Student: An exposed isoleucine sits at the heart of this site on uracil phosphoribosyltransferase from Eubacteriales. How does the minibinder meet it?

The target is: MGSIYLSDGEWKLMKALWRNGPCTITQLVILLKVETNWSKHTIITMLGRLEKKGALAYEEGGKAKLFYPIVKESEVTIDETKGFLDKVYNGSISLLINTLVGNQSISKEELDELHQILQKAEVDQIDRDSN

The starting binder is: ETVEQQLIRLVIAWNRASAGSGAASRRARARVRAEFRRFAREYGGELPDPEWREILEEFADMIEEQ

A model of the two together, with the target as the first chain:
């Protein structure tokens, strides 16, 4: 299965389904109203495109179709993250981090959390190598 | 909190209540339905957008038929 590319709008619709699905069209209009102000017709068009891409499906739920995602948010998210990293930073996590640090775009709390994440990753690697 | 945000929370609560089964799910759905009726009485005539009013009515029909 190849990766699925989502436009910015399609991301918003899929996030609504990952968080709150299964949903009818009416529920999606409500859930997305504040963020997008999309009409019912816009939602219907996007659902058709996402179905064609293989991102979602529906079941006949009595009186209305119930739409649900058929791809995992984690898989789509990691594919998007890798694509961005490759496109903007030539796959270099170090360059990404240097950019954020150099522009002071990371709070002290975020730096502490990042440090802990990296320390845990180093400990896990050492444990794995010792076995 | 805006009227739209309150309706969003009711949709989320309805879906959460509907995900279960049995007596607990029926009671949870009844509670959400009661909350929605209160919301509709209090804010239904004050929604500024006619399209939003139509969407509200469609949601009402859906939950009352369950």
């Amino acid at each position: 299965m190849g990766s699925i590319y989502l436009s910015d709008g399609e991301w918003k619709l899929m996030k609504a389904l990952w968080r709150n699905g299964p949903c009818t069209i009416t529920q999606l209009v409500i859930l997305l109203k504040v963020e997008t102000n999309w009409s019912k017709h816009t939602i219907i068009t996007m659902l058709g495109r996402l179905e064609k891409k293989g991102a979602l499906a529906y079941e006949e739920g009595g009186k209305a179709k119930l739409f649900y995602p058929i791809v995992k948010e984690s898989e789509v998210t990691i594919d998007e993250t890798k694509g961005f990293l490759d496109k903007v930073y030539n796959g270099s996590i170090s360059l990404l981090i240097n950019t954020l640090v150099g522009n002071q775009s990371i709070s002290k709390e975020e730096l502490d959390e990042l440090h802990q994440i990296l320390q845990k990753a180093e400990v896990d690697q050492i444990d794995r190598d010792s076995n | 909190e805006t009227v739209e945000q309150q309706l969003i929370r009711l949709v989320i609560a309805w879906n959460r209540a509907s995900a279960g089964s049995g007596a607990a799910s029926r009671r949870a759905r009844a509670r959400v339905r009661a909350e929605f009726r209160r919301f509709a009485r209090e804010y239904g005539g004050e929604l500024p957008d006619p399209e939003w009013r139509e969407i509200l009515e469609e949601f009402a029909d859906m939950i009352e038929e369950q």

Tutor: Every structure and outcome here is computed, with no binding measured. That isoleucine, target Ile30, forms a hydrophobic patch with Val29, Leu31 and Val34, covered by the binder's first and third helices. Polar contacts surround it, reaching target Asn20, Thr26, Gln27, Lys40 and Lys63.

Student: With that design as the baseline, what does I8L+E51H+E58R do? Binder Ile8 rests on target Ile30, Leu31 and Val34, Glu51 grazes Ser39 and Lys40, and Glu58 hydrogen-bonds to Thr26 and pairs with Lys40.

Tutor: This candidate greatly underperforms in silico, with no reliable placement on the target. Arginine may repel target Lys40, though the changes' effects can't be separated.

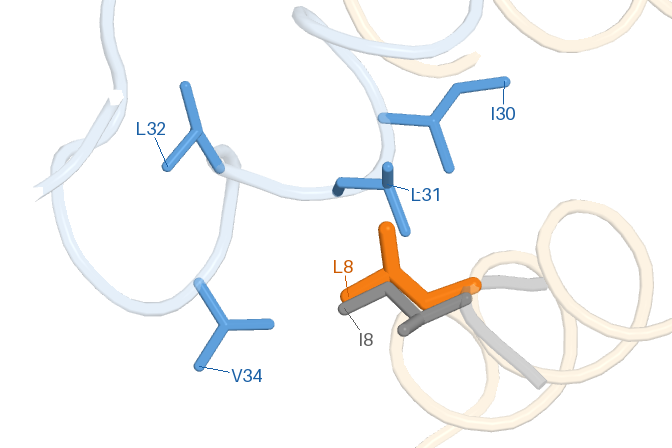
I8L is overlaid on the baseline pose near target Ile30, Leu31 and Val34, with the old side chain gray, the new orange and the target blue. Dashes in these pictures mark polar contacts in a single prediction; a bond that most other predictions lack is treated as absent in the text.

Student: And I12N+N15T+M62L? Binder Ile12 touches target Leu31, Met62 touches Gln27, and Asn15 hydrogen-bonds to Gln27 and the Asn20 backbone.

Tutor: It underperforms by a wide margin, and its position is uncertain. Threonine probably can't reproduce the amide's hydrogen bonds, while binder Asn12 offers a polar group to a greasy surface.

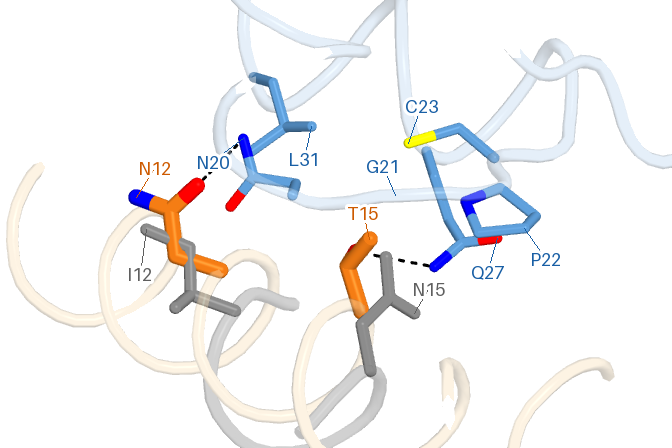
N15T and I12N appear with target Asn20, Gln27 and Leu31.

Student: N15D+M62A+E65A changes binder Asn15 and Met62 again, plus Glu65, which forms a salt bridge with target Lys63.

Tutor: The candidate underperforms heavily in silico and has no dependable pose. Aspartate's side chain can't donate hydrogen bonds as asparagine's does, which may matter alongside the alanines' short reach.

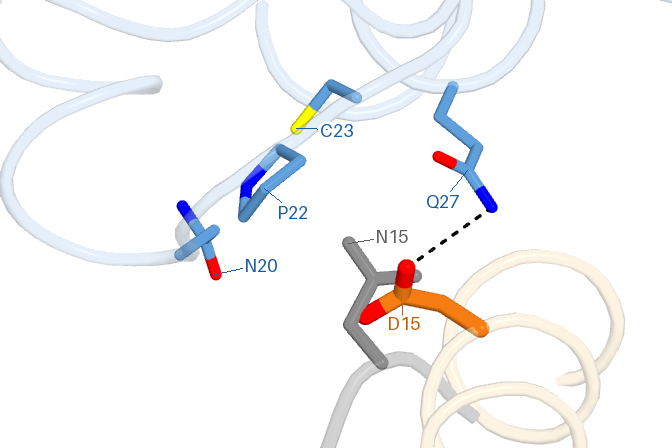
N15D is shown beside target Asn20, Pro22 and Gln27.

Student: What about E58D+E65V, at the glutamates paired with target Lys40 and Lys63?

Tutor: It underperforms the baseline. Binder Asp58 touches target Thr26 and Val65 touches Lys63, but the salt bridges and the Thr26 hydrogen bond disappear. Aspartate keeps the charge, so length seems to matter too.

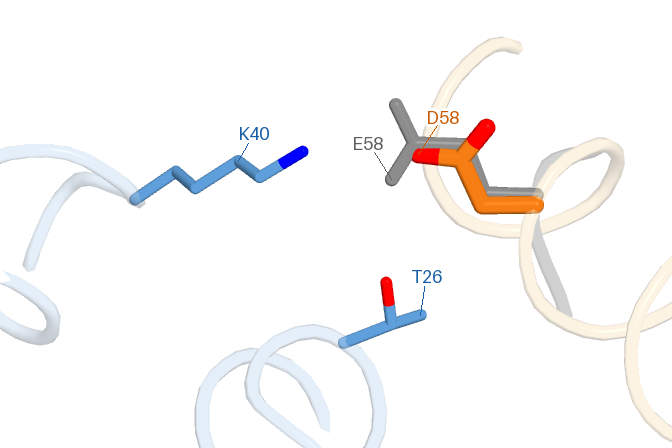
E58D is drawn with target Thr26 and Lys40.

Student: L7H+E65G replaces binder Leu7, which lies against target Ile30, and the partner of target Lys63.

Tutor: In silico, it underperforms severely. Binder His7 still meets target Ile30, but Gly65 makes no lasting contact. A more polar ring on the patch and the missing salt bridge could both contribute.

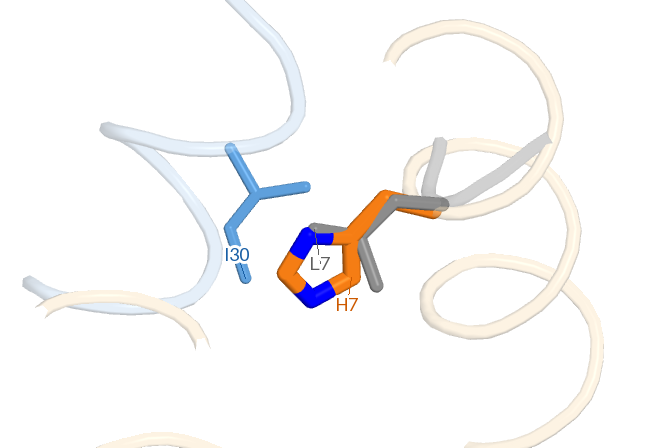
L7H appears beside target Ile30.

Student: How does I8K+I12P+E65R fare? Both binder isoleucines cover the hydrophobic patch, and Glu65 pairs with target Lys63.

Tutor: It underperforms. Binder Lys8 keeps only target Leu31, Pro12 skims Asn20 and Leu31, and Arg65 has no steady partner, although binder Glu4 settles against target Val34. Reduced hydrophobic cover is a plausible cost, and proline may strain the helix.

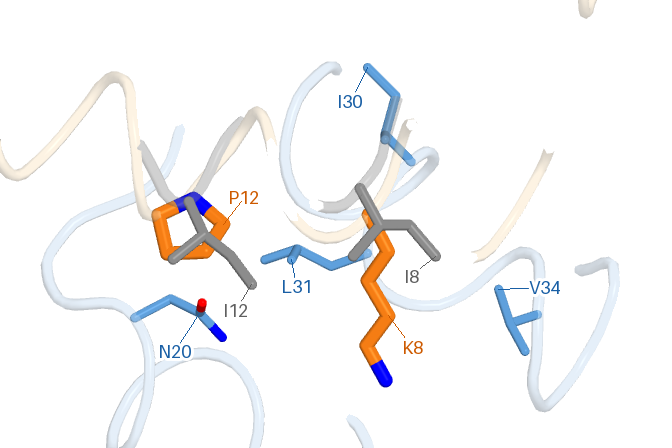
I8K and I12P are shown with target Asn20, Ile30, Leu31 and Val34.

Student: And L7K+E51M+E58Y? Binder Leu7 contacts target Ile30, Glu51 brushes Ser39 and Lys40, and Glu58 holds Thr26 and Lys40.

Tutor: This one greatly underperforms in silico, leaving the docking unresolved. Putting a charge by target Ile30 while removing the acids near Lys40 probably suits neither region.

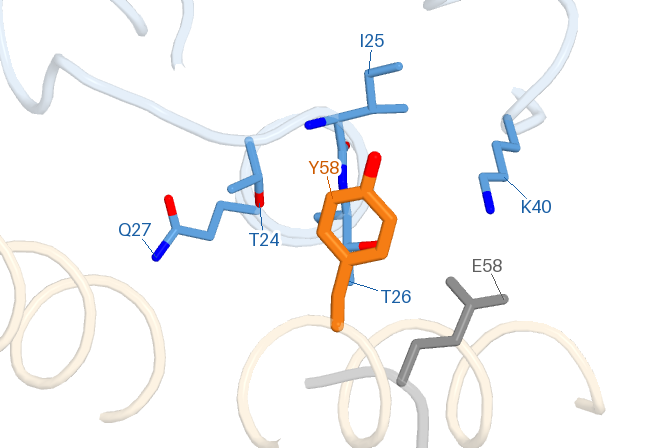
E58Y is overlaid on the baseline pose near target Thr26 and Lys40.

Student: I8T+N15D+I55V alters binder Ile8 on the patch, the hydrogen-bonding Asn15, and Ile55, which sits on target Val29 and Ile30.

Tutor: It underperforms sharply, with no trustworthy pose. Smaller side chains may cover the patch less well, and aspartate again removes a hydrogen-bond donor.

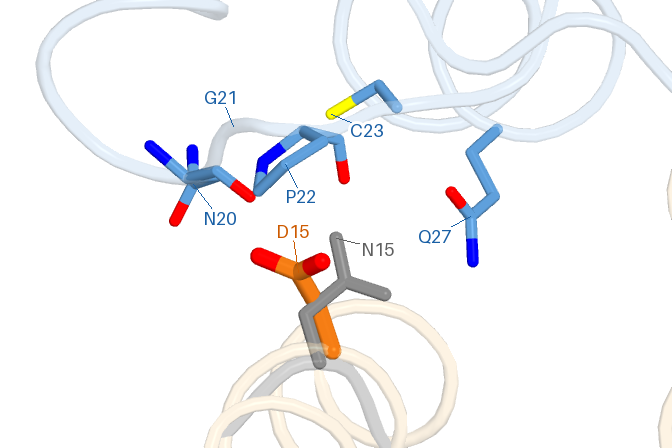
N15D is overlaid on the baseline pose by target Asn20, Pro22 and Gln27.

Student: What of Q5M+D49W? Binder Gln5 only grazes target Val34, and Asp49, in a loop, grazes target Lys33.

Tutor: The candidate underperforms by a large margin and can't be placed reliably. Those faint contacts don't explain the result.

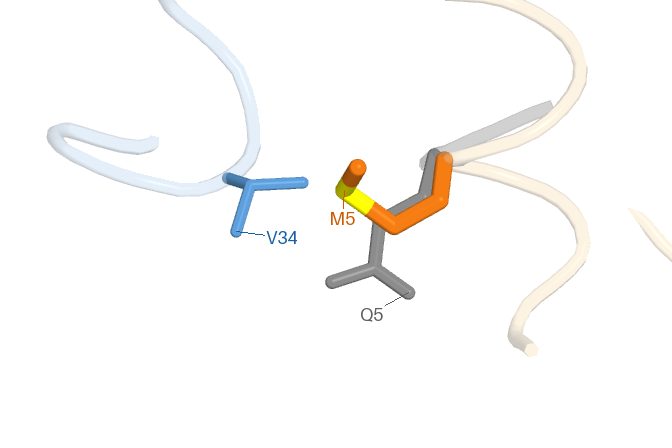
Q5M is overlaid on the baseline pose beside target Val34.

Student: And A40V+M62F? Binder Ala40, in the second helix, has no regular target contact, while Met62 leans on target Gln27.

Tutor: It outperforms in silico and becomes the baseline. Binder Phe62 lies against target Thr24 and Ala64, while Val40 stays off the interface. The broad ring may fit those loops better, though neither change is tested alone.

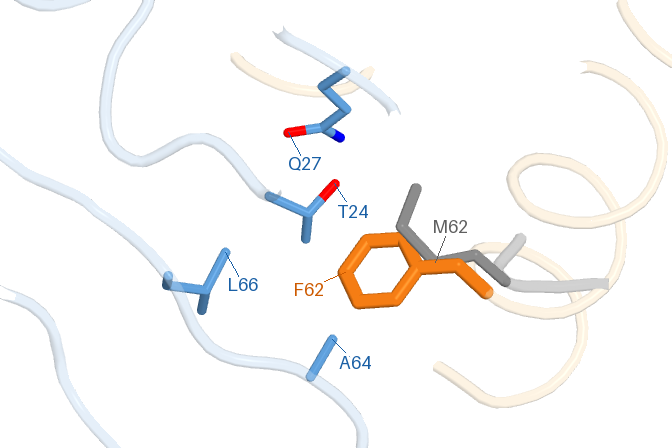
M62F is shown among target Thr24, Gln27, Ala64 and Leu66.

Student: From there, what does N15D+F59D do? Binder Asn15 now also hydrogen-bonds to the target's Pro22 backbone, and Phe59 covers target Gln27 and Ile30.

Tutor: It underperforms drastically, without a credible pose. Both changes bring negative charge to uncharged partners, where shedding water is likely to be costly.

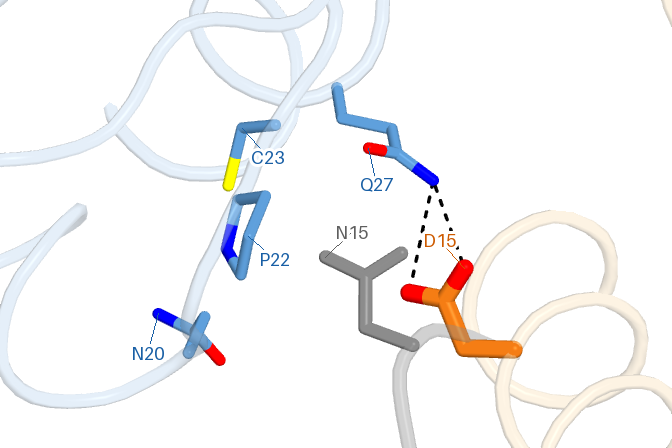
N15D appears with target Asn20, Pro22, Cys23 and Gln27.

Student: How about I12P+N15Y+E51A? Binder Ile12 touches target Leu31, Asn15 makes those same hydrogen bonds, and Glu51 now bonds to the target's Lys40 backbone.

Tutor: In silico it greatly underperforms, and no clear arrangement emerges. Proline may distort the first helix, and tyrosine may be too bulky for asparagine's place.

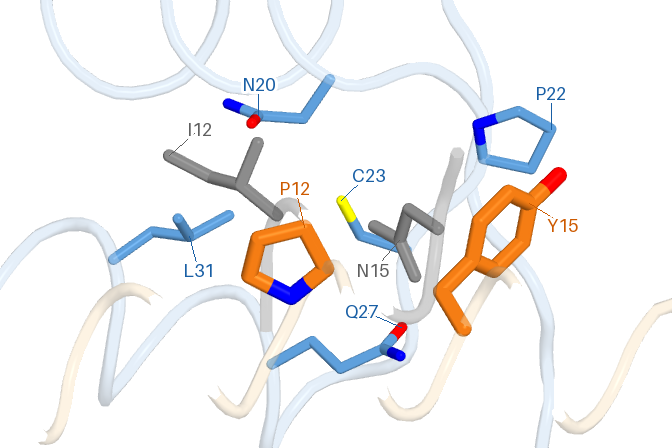
N15Y and I12P are drawn with target Asn20, Pro22, Gln27 and Leu31.

Student: E4W+N15Y+E51Y replaces the same hydrogen-bonding Asn15 and Glu51, plus binder Glu4, which brushes target Val34.

Tutor: It too underperforms heavily, its placement uncertain. No proline is introduced here, so lost hydrogen bonds or aromatic crowding are reasonable suspects.

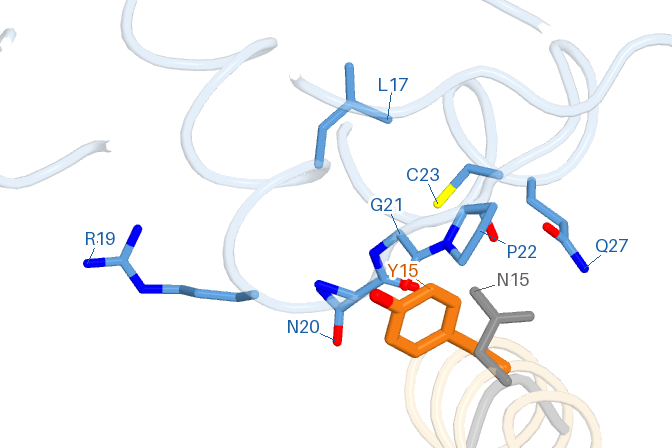
N15Y is overlaid on the baseline pose near target Asn20, Pro22 and Gln27.

Student: And I55M+F59D? Binder Ile55 meets target Val29 and Ile30, and Phe59 meets Gln27 and Ile30.

Tutor: The pair underperforms severely in silico, with no settled pose. Both candidates carrying F59D fare this way, suggesting that target Ile30 needs a nonpolar neighbor there.

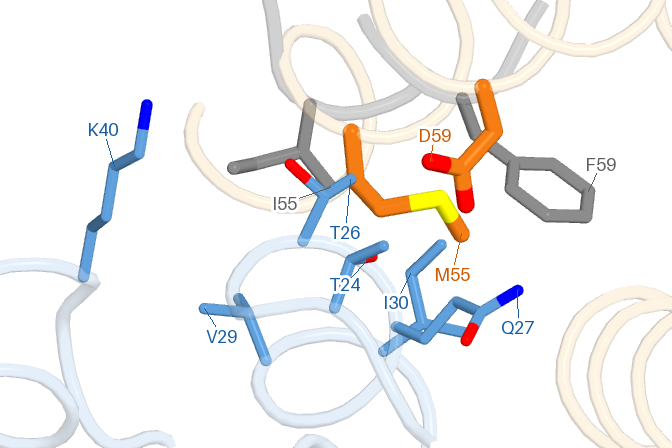
I55M and F59D are overlaid on the baseline pose by target Gln27, Val29 and Ile30.

Student: What about A23P+I55L+E57D? Binder Ile55 rests on target Val29 and Ile30, while the binder's Ala23 and Glu57 have no steady target contacts.

Tutor: This candidate outperforms in silico and carries forward as the baseline. Binder Leu55 keeps those contacts and adds target Lys33, while Pro23 and Asp57 stay off the interface. Target Lys33 switches its salt bridge from binder Asp49 to Glu51, and binder Trp52 gains target Val34. Leucine's different branching may allow a closer fit, but its effect isn't isolated.

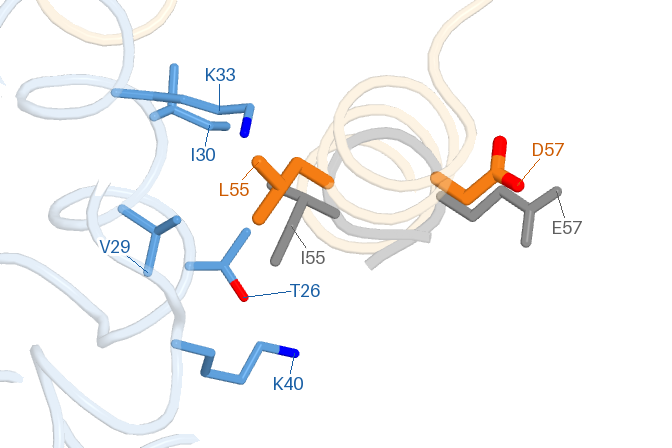
I55L and E57D appear with target Val29, Ile30 and Lys33.

Student: And I8W+E58N? Binder Ile8 covers target Ile30, Leu31 and Val34, and Glu58 engages Thr26 and Lys40.

Tutor: It greatly underperforms in silico. The binder shifts, and neither new residue keeps a stable target contact. Tryptophan may overfill the space, and asparagine can't form the salt bridge.

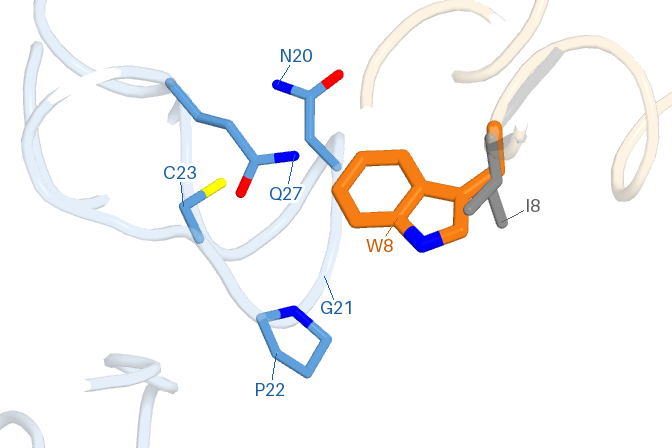
I8W is shown near target Asn20, Pro22 and Gln27, with the old binder overlaid on the new pose.

Student: Which design is best overall?

Tutor: The one carrying A23P+A40V+I55L+E57D+M62F, which far outperforms the start in silico and has a confidently predicted interface.

Its sequence is: ETVEQQLIRLVIAWNRASAGSGPASRRARARVRAEFRRFVREYGGELPDPEWRELLDEFADFIEEQ

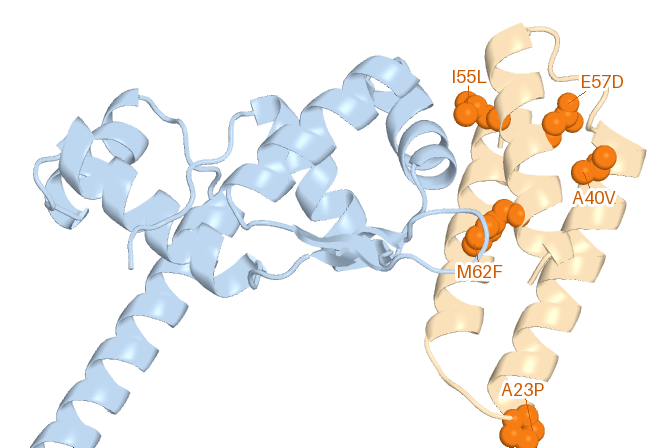
The final complex shows the target in pale blue and the binder in pale orange, with side chains that differ from the start as orange spheres.

Student: So what does this target want from a binder?

Tutor: The predictions favor hydrophobic cover around target Ile30: aliphatic side chains at binder positions 7, 8, 11, 12 and 55, with aromatic Trp52 and Phe59. They favor designs with Leu55 reaching target Lys33 and Phe62 against target Thr24. Around that core, they favor a small amide at binder position 15 for target Gln27 and the Asn20 and Pro22 backbone, plus glutamates at 51, 58 and 65 for target Lys33, Lys40 and Lys63, respectively.

Because the changes come in groups, each preference is an inference. The predictions argue against charged or oversized residues on the patch, proline in the first helix, replacing binder Asn15, and shortening, neutralizing or reversing the charge of binder Glu58 and Glu65.